Side-chain replacements in a minibinder against a YopX family protein

The target was a YopX family protein from Bacillaceae, possibly a single domain of it.

Target sequence: MREIKFQVLIKHLFKTLQRIMDFESIKALDFTEQSITIEIDGETYKFHFSEVEFIKYTGLVDIEGREIYDADILKDDENFLWLVKYKQGAFVAECSDLMAEQQLSSINLYSKTIGNNLKNPELLGDSQ

Starting binder sequence: MRFPPDMSPRDYRRLLRAGVRLLGKDDFRALVRSAQAGQSTPAARIQAVVEAVLDAIRRYLSR

Predicted complex (target, then binder):
Amino acid sequence: MREIKFQVLIKHLFKTLQRIMDFESIKALDFTEQSITIEIDGETYKFHFSEVEFIKYTGLVDIEGREIYDADILKDDENFLWLVKYKQGAFVAECSDLMAEQQLSSINLYSKTIGNNLKNPELLGDSQ
Amino acid sequence: MRFPPDMSPRDYRRLLRAGVRLLGKDDFRALVRSAQAGQSTPAARIQAVVEAVLDAIRRYLSR
């Protein structure tokens, strides 16, 4: 509960060029300028808040101990895919194939994180 | 049709998985939508879905 963490998606017109940067890469936040300073490969870059998406840590880990973030895609023990969403003050997981929504805490330890919908939307639907 | 007194979230997932595997995605979705129709609360919707899926599985396995 004391752990406040987020990742930052750096937006790009081409989704494959978008980068998700870990919390540790963040060097500064300036709320007056509305900017974030991020270290990428030893170099420092500044982005306006409109150029990024903040991806909140859920407070939960998956079966392998990997931290689960908002919009993460989880694969359960029967190979069904669950999208992590924040709804009404809580994190839930949704599976469209099962027409089901469950509290994230009820499924996280039966699942592996395989990607994030903000970067990898194709994982939930390979064909259009 | 009897439900367990407390069906765990994992039991519910297992039931829905069985339904999808036996009926296919399209028929399963239609069954769930039909069962939820006219149900006014989330609890009533879950109960209706459980009854419908159990009934469909039993019919499927009997023939």

Every structure and binding effect described here was predicted by computation rather than measured.

When the starting binder was edited by Arg13Lys and Leu16Gly, it was predicted to bind far less strongly. In its first helix, Arg13 had packed against target Trp82, Gln102 and Ile107 and hydrogen-bonded to Gln102 and the Ser106 backbone, while Leu16 had rested on target Leu98. The variant could not be placed reliably. Lysine offers fewer hydrogen-bond donors, and glycine removes a side chain and destabilizes helices, so either could have contributed. The starting binder was retained.

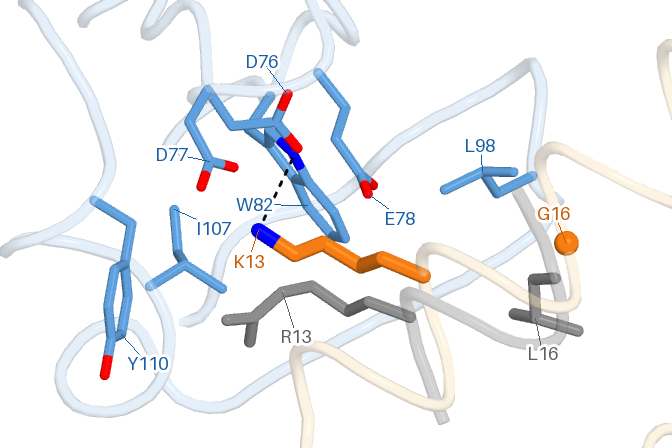
Arg13Lys and Leu16Gly near target Trp82, Leu98 and Ile107, with old side chains in gray, new ones in orange and target residues in blue. Only one of the repeated predictions is pictured each time, with dashes for its possible hydrogen bonds; a bond that most other predictions lack is treated as absent in the text.

Against the target, Val20Tyr, Arg29Gln and Leu54Gln made for a far better predicted binder. Val20, in the first helix, had only grazed target Asp97 and Leu98, whereas tyrosine packed against both, reached Phe80 and hydrogen-bonded to Asp97. In the second helix, Gln29 traded arginine's salt bridge with target Asp97 for a hydrogen bond to its backbone, keeping the contacts with Ser96 and Met99. Binder position 54, in the third helix, made no lasting contact either way. The ring plausibly filled unused space, although no replacement was tested alone. All three were carried forward.

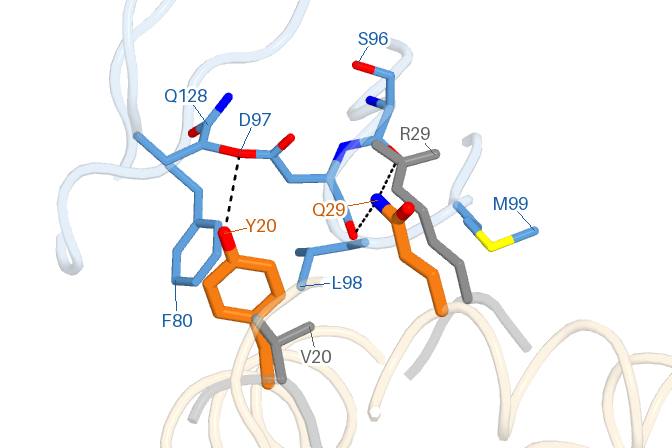
Arg29Gln and Val20Tyr with target Phe80, Ser96, Asp97, Leu98 and Met99.

With Met1Glu, Arg10Gln and Arg33Pro, the computed affinity was lower than that of the best design so far. Binder Glu1 gained a hydrogen bond to target Gln103, Gln10 added one to Tyr110, and Pro33 packed on Met99, which arginine had scarcely reached. These added contacts did not explain the loss. Proline may have strained the binder's second helix, since it cannot donate a backbone hydrogen bond. The design was set aside.

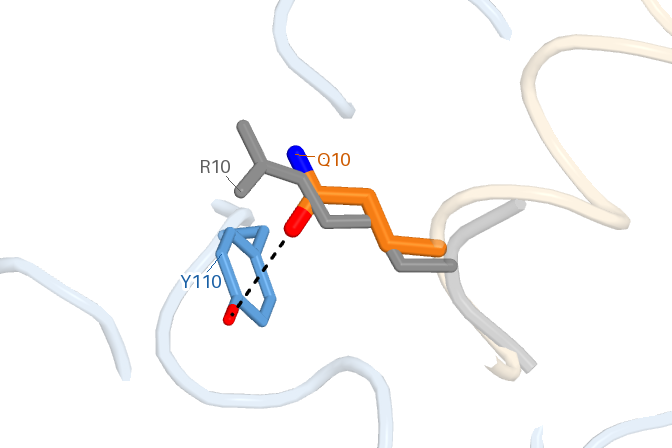
Arg10Gln beside target Tyr110.

Modelling Arg13Lys alone suggested poorer binding. Lysine still packed on target Trp82 and Ile107 and formed a salt bridge with Asp76, but lost the hydrogen bonds to Gln102 and Ser106. Binder Pro9 and Leu16 also lost their packing on the target. A positive charge was apparently insufficient here, and arginine's broad, flat guanidinium group probably helped seat the helix. Arg13 was kept.

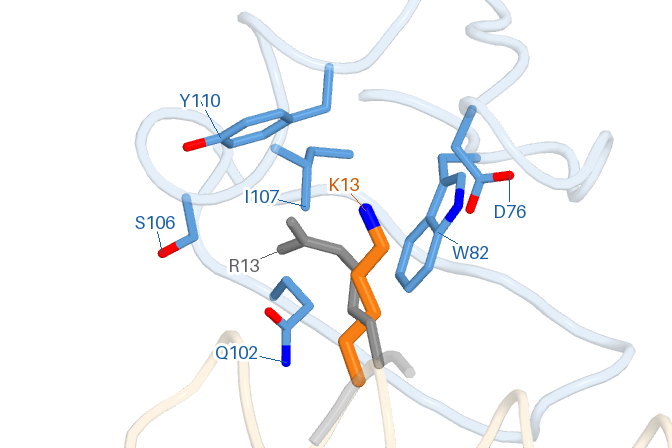
Arg13Lys among target Asp76, Trp82, Gln102, Ser106 and Ile107.

Against the best design so far, Met1Leu likely tied on predicted binding. The binder's terminal methionine had only brushed target Glu101, and leucine made no persistent contact. So peripheral a residue probably had little to lose, and the replacement was not adopted.

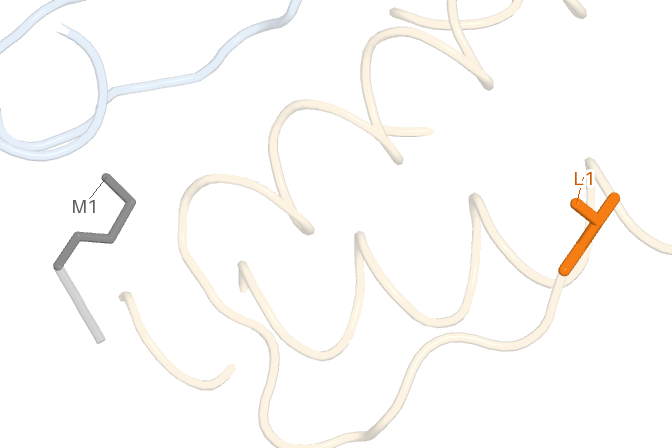
Met1Leu, with the old binder laid onto the new pose and no target residue close enough to draw.

The Gln29Asn and Val32Ile design looked like a large step backward in the predictions. Binder Gln29 had hydrogen-bonded to the backbone of target Ser96 and Asp97, and both it and Val32 had packed on Met99. No reliable pose emerged for the variant. Asparagine may have been too short to reach that backbone, or isoleucine too bulky beside Met99. Neither was kept.

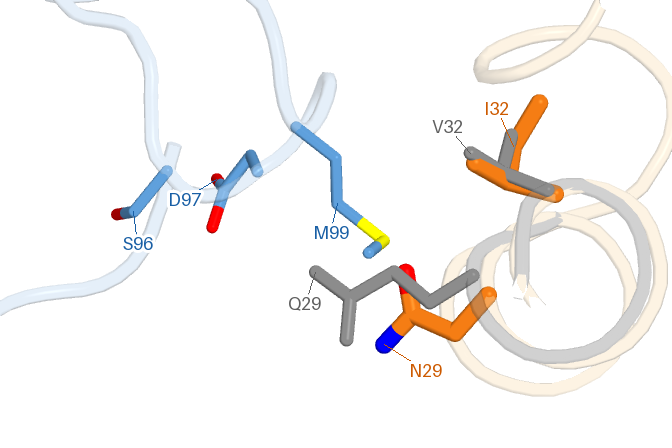
Gln29Asn and Val32Ile laid onto the earlier design's pose, near target Ser96, Asp97 and Met99.

Edited by Tyr12Met, Tyr20Phe and Lys25Trp, the binder was expected to bind much less strongly. Its Tyr12 had been only marginally in contact with target Gln102, but Tyr20 had hydrogen-bonded to Asp97 and Lys25 had formed a salt bridge with it. The variant had no dependable pose. Removing both the hydroxyl and the charge, while adding a bulky indole, may have left that aspartate poorly paired. The design was discarded.

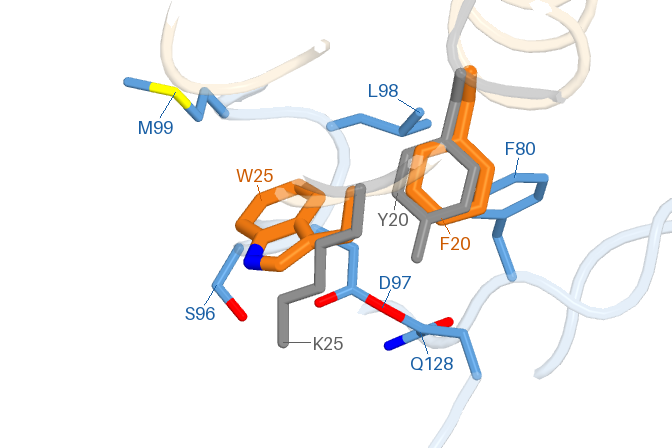
Tyr20Phe and Lys25Trp laid onto the earlier design's pose, near target Phe80, Asp97 and Leu98.

Tyr12Leu, Arg17Tyr and Arg21Ala made for a worse modelled binder. In the first helix, Arg17 had formed salt bridges with target Asp76, Asp77 and Glu78. Tyrosine kept its packing on Glu78, Phe80 and Leu98, but replaced those bridges with a hydrogen bond to Asp76. Binder Ala21 lost arginine's contacts with target Glu78 and Phe80, while position 12 remained marginal. Withdrawing both positive charges from this acidic patch may have been costly, but the individual effects were unresolved, and no replacement was retained.

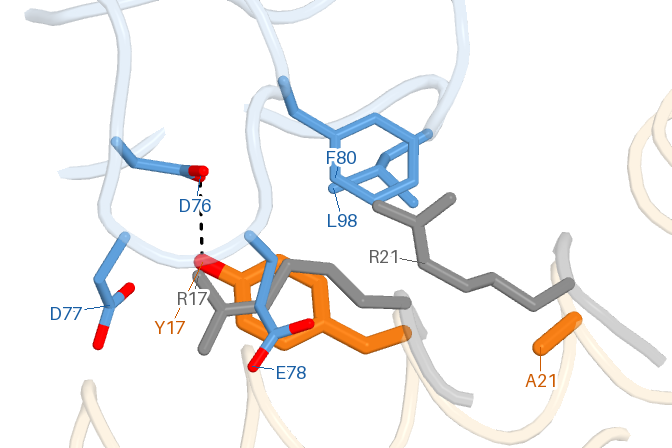
Arg17Tyr and Arg21Ala with target Asp76, Asp77, Glu78, Phe80 and Leu98.

The predicted affinity of the Phe3Thr, Arg10Glu and Arg13Lys variant was far below that of the best design so far. Binder Thr3 lost a glancing contact with target Gln102, Glu10 no longer reached Tyr110, and Lys13 packed only on Trp82. Binder Pro9 and Leu16 also came away from the target. Lys13 had already been unfavorable alone, and a new negative charge near an acidic surface may have compounded the loss. The design was dropped.

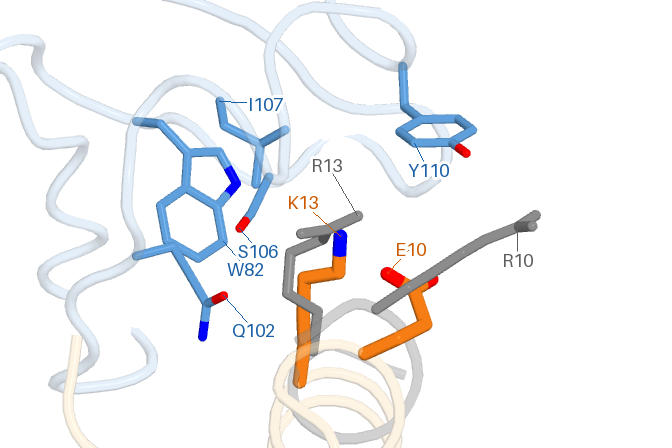
Arg13Lys and Arg10Glu with target Trp82, Gln102, Ser106, Ile107 and Tyr110.

Modelling Tyr12Arg and Gln36Glu suggested essentially unchanged binding. Binder Arg12 gained a hydrogen bond to the backbone of target Glu101, while Glu36 lost a faint contact with Met99 and Leu16 lost its packing on Leu98. These changes may have offset one another or simply mattered little. The best design so far was retained.

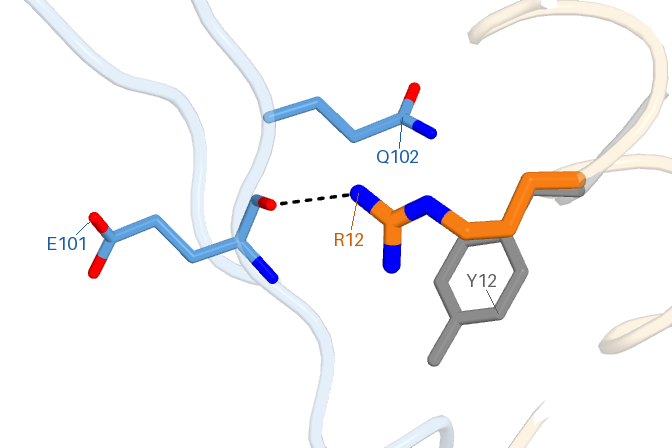
Tyr12Arg beside target Glu101 and Gln102.

Against the best design so far, Arg10Gln with Gln36Arg likely won on predicted binding. Binder Gln10 preserved the packing on target Tyr110 and added a hydrogen bond to it. In the second helix, Gln36 had hardly reached target Met99, whereas the longer arginine hydrogen-bonded to its backbone. Either new bond could have helped, and both replacements were carried forward.

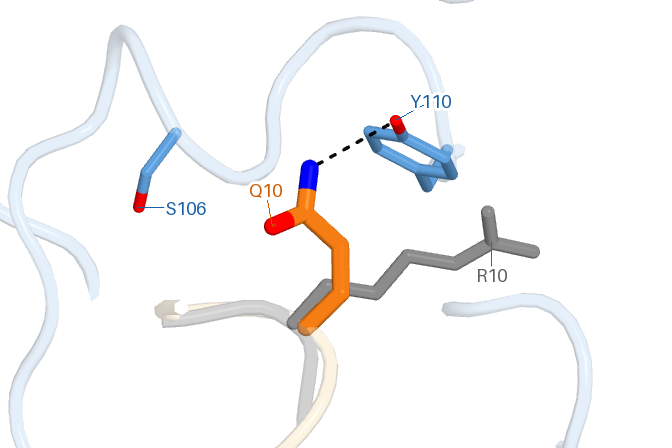
Arg10Gln with target Ser106 and Tyr110.

The Arg17Ala design looked like an improvement in the predictions. Alanine gave up the salt bridges with target Asp76, Asp77 and Glu78 and the contact with Leu98, but still packed on Glu78 and Phe80. Binder Arg13, one helical turn away, exchanged its hydrogen bonds to target Gln102 and Ser106 for salt bridges with Asp76 and Asp77. A small, helix-favoring residue may have relieved crowding among the arginines while leaving the acidic patch paired. Unlike the earlier Tyr17 design, this one also retained binder Arg21. Ala17 was carried forward.

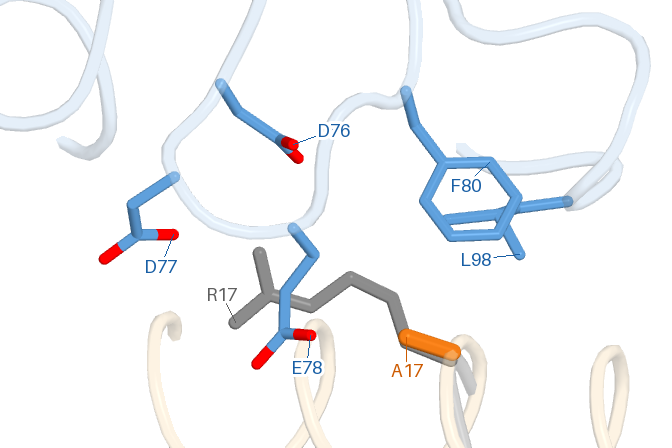
Arg17Ala with target Asp76, Asp77, Glu78, Phe80 and Leu98.

When edited by Phe3Gln, Tyr20Trp and Arg21Tyr, the binder was predicted to bind far less strongly. It also adopted a different pose. Binder Trp20 lay against target Tyr86, Gln88 and Gly89 instead of Phe80, Asp97 and Leu98. Binder Tyr21 left target Glu78 for Phe54, Lys56, Asp70 and Tyr86, and Gln3 made no stable contact. An oversized ring or the lost salt bridge may have disfavored the original site. The design was not kept.

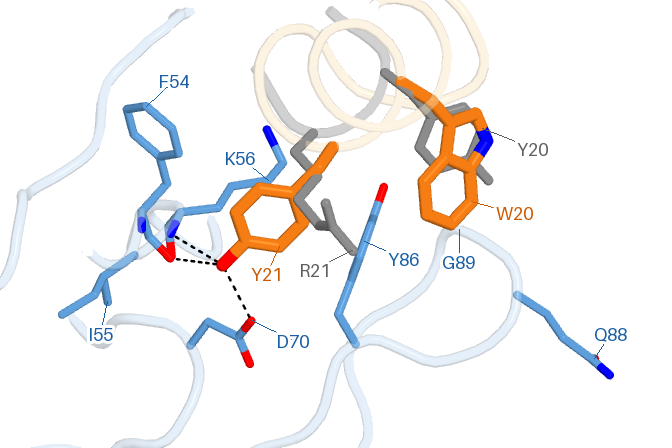
Arg21Tyr and Tyr20Trp near target Phe54, Lys56, Asp70, Tyr86 and Gln88, with the old binder laid onto the new pose.

The reversion Gln10Arg made for a binder of about the same predicted strength. Arginine kept the packing on target Tyr110 and exchanged a hydrogen bond to the Ser106 backbone for a salt bridge with Asp77. Binder Arg13 moved in the opposite direction, from target Asp76 and Asp77 back to Gln102 and Ser106, so the two positions appeared to trade roles. The tie hinted that Arg36 had supplied the earlier paired gain, although position 17 had changed since then. Gln10 was retained.

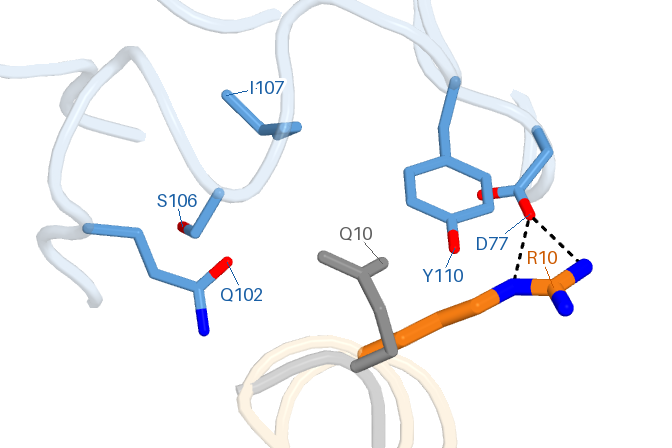
Gln10Arg with target Asp77, Gln102, Ser106, Ile107 and Tyr110.

With Gln10Arg and Ser34Glu together, the computed affinity was about the same as that of the best design so far. Binder Arg10 again paired with target Asp77, and Arg13 again turned toward Gln102 and Ser106. Position 34, in the binder's second helix, had no sustained target contact as serine or glutamate, which probably explained why the added charge mattered little. Neither replacement was adopted.

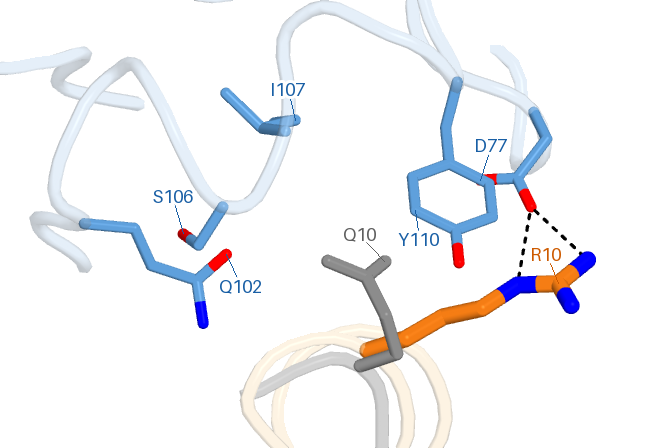
Gln10Arg from the design that also carried Ser34Glu, with target Asp77, Ser106 and Tyr110.

Modelling Gln10Asp, Arg13Lys and Leu16Gln suggested much poorer binding. These first-helix positions had contacted target Tyr110, the region around Trp82 and Asp76, and Leu98, respectively, and the variant could not be positioned with confidence. It combined the unfavorable lysine with an acid near target carboxylates and a polar group facing a leucine, any of which could have contributed. It was set aside.

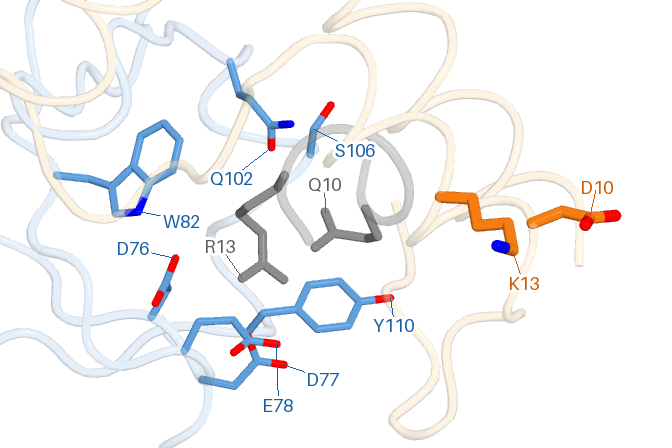
Arg13Lys and Gln10Asp laid onto the earlier design's pose, near target Asp76, Asp77, Trp82 and Tyr110.

The best design overall carried Arg10Gln, Arg17Ala, Val20Tyr, Arg29Gln, Gln36Arg and Leu54Gln. It had a confidently modelled interface and was predicted to bind far better than the starting binder.

Final binder sequence: MRFPPDMSPQDYRRLLAAGYRLLGKDDFQALVRSARAGQSTPAARIQAVVEAVQDAIRRYLSR

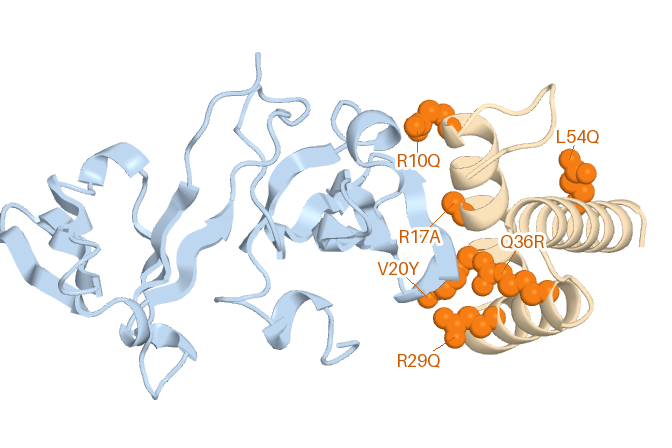
The final complex, with the target in pale blue, the binder in pale orange and side chains that differ from the start as orange spheres.

Taken together, the predictions favored a binder that paired the target's acidic loop and covered the nonpolar surface beside it. Binder position 13 favored arginine, packed against target Trp82 and Ile107. In the final model, binder Arg13, Arg14 and Arg21 served target Asp76, Asp77 and Glu78, while position 17 did better as alanine than as another arginine. Binder Leu16, Tyr20 and Phe28 covered target Leu98, with Tyr20 also reaching Phe80. Along the binder's second helix, Lys25 paired with target Asp97, Gln29 and Arg36 hydrogen-bonded to exposed target backbone, and Val32 and Arg33 packed on Met99. Binder Pro9 met target Gln102 and Ser106, and position 10 accepted glutamine or arginine against Tyr110.

The clearest replacement to avoid was lysine at binder position 13. The predictions also disfavored designs containing an acid at 10, glycine or glutamine at 16, phenylalanine or tryptophan at 20, loss of Arg21 or Lys25, Asn29 with Ile32, or proline at 33, although these were tested only in combinations.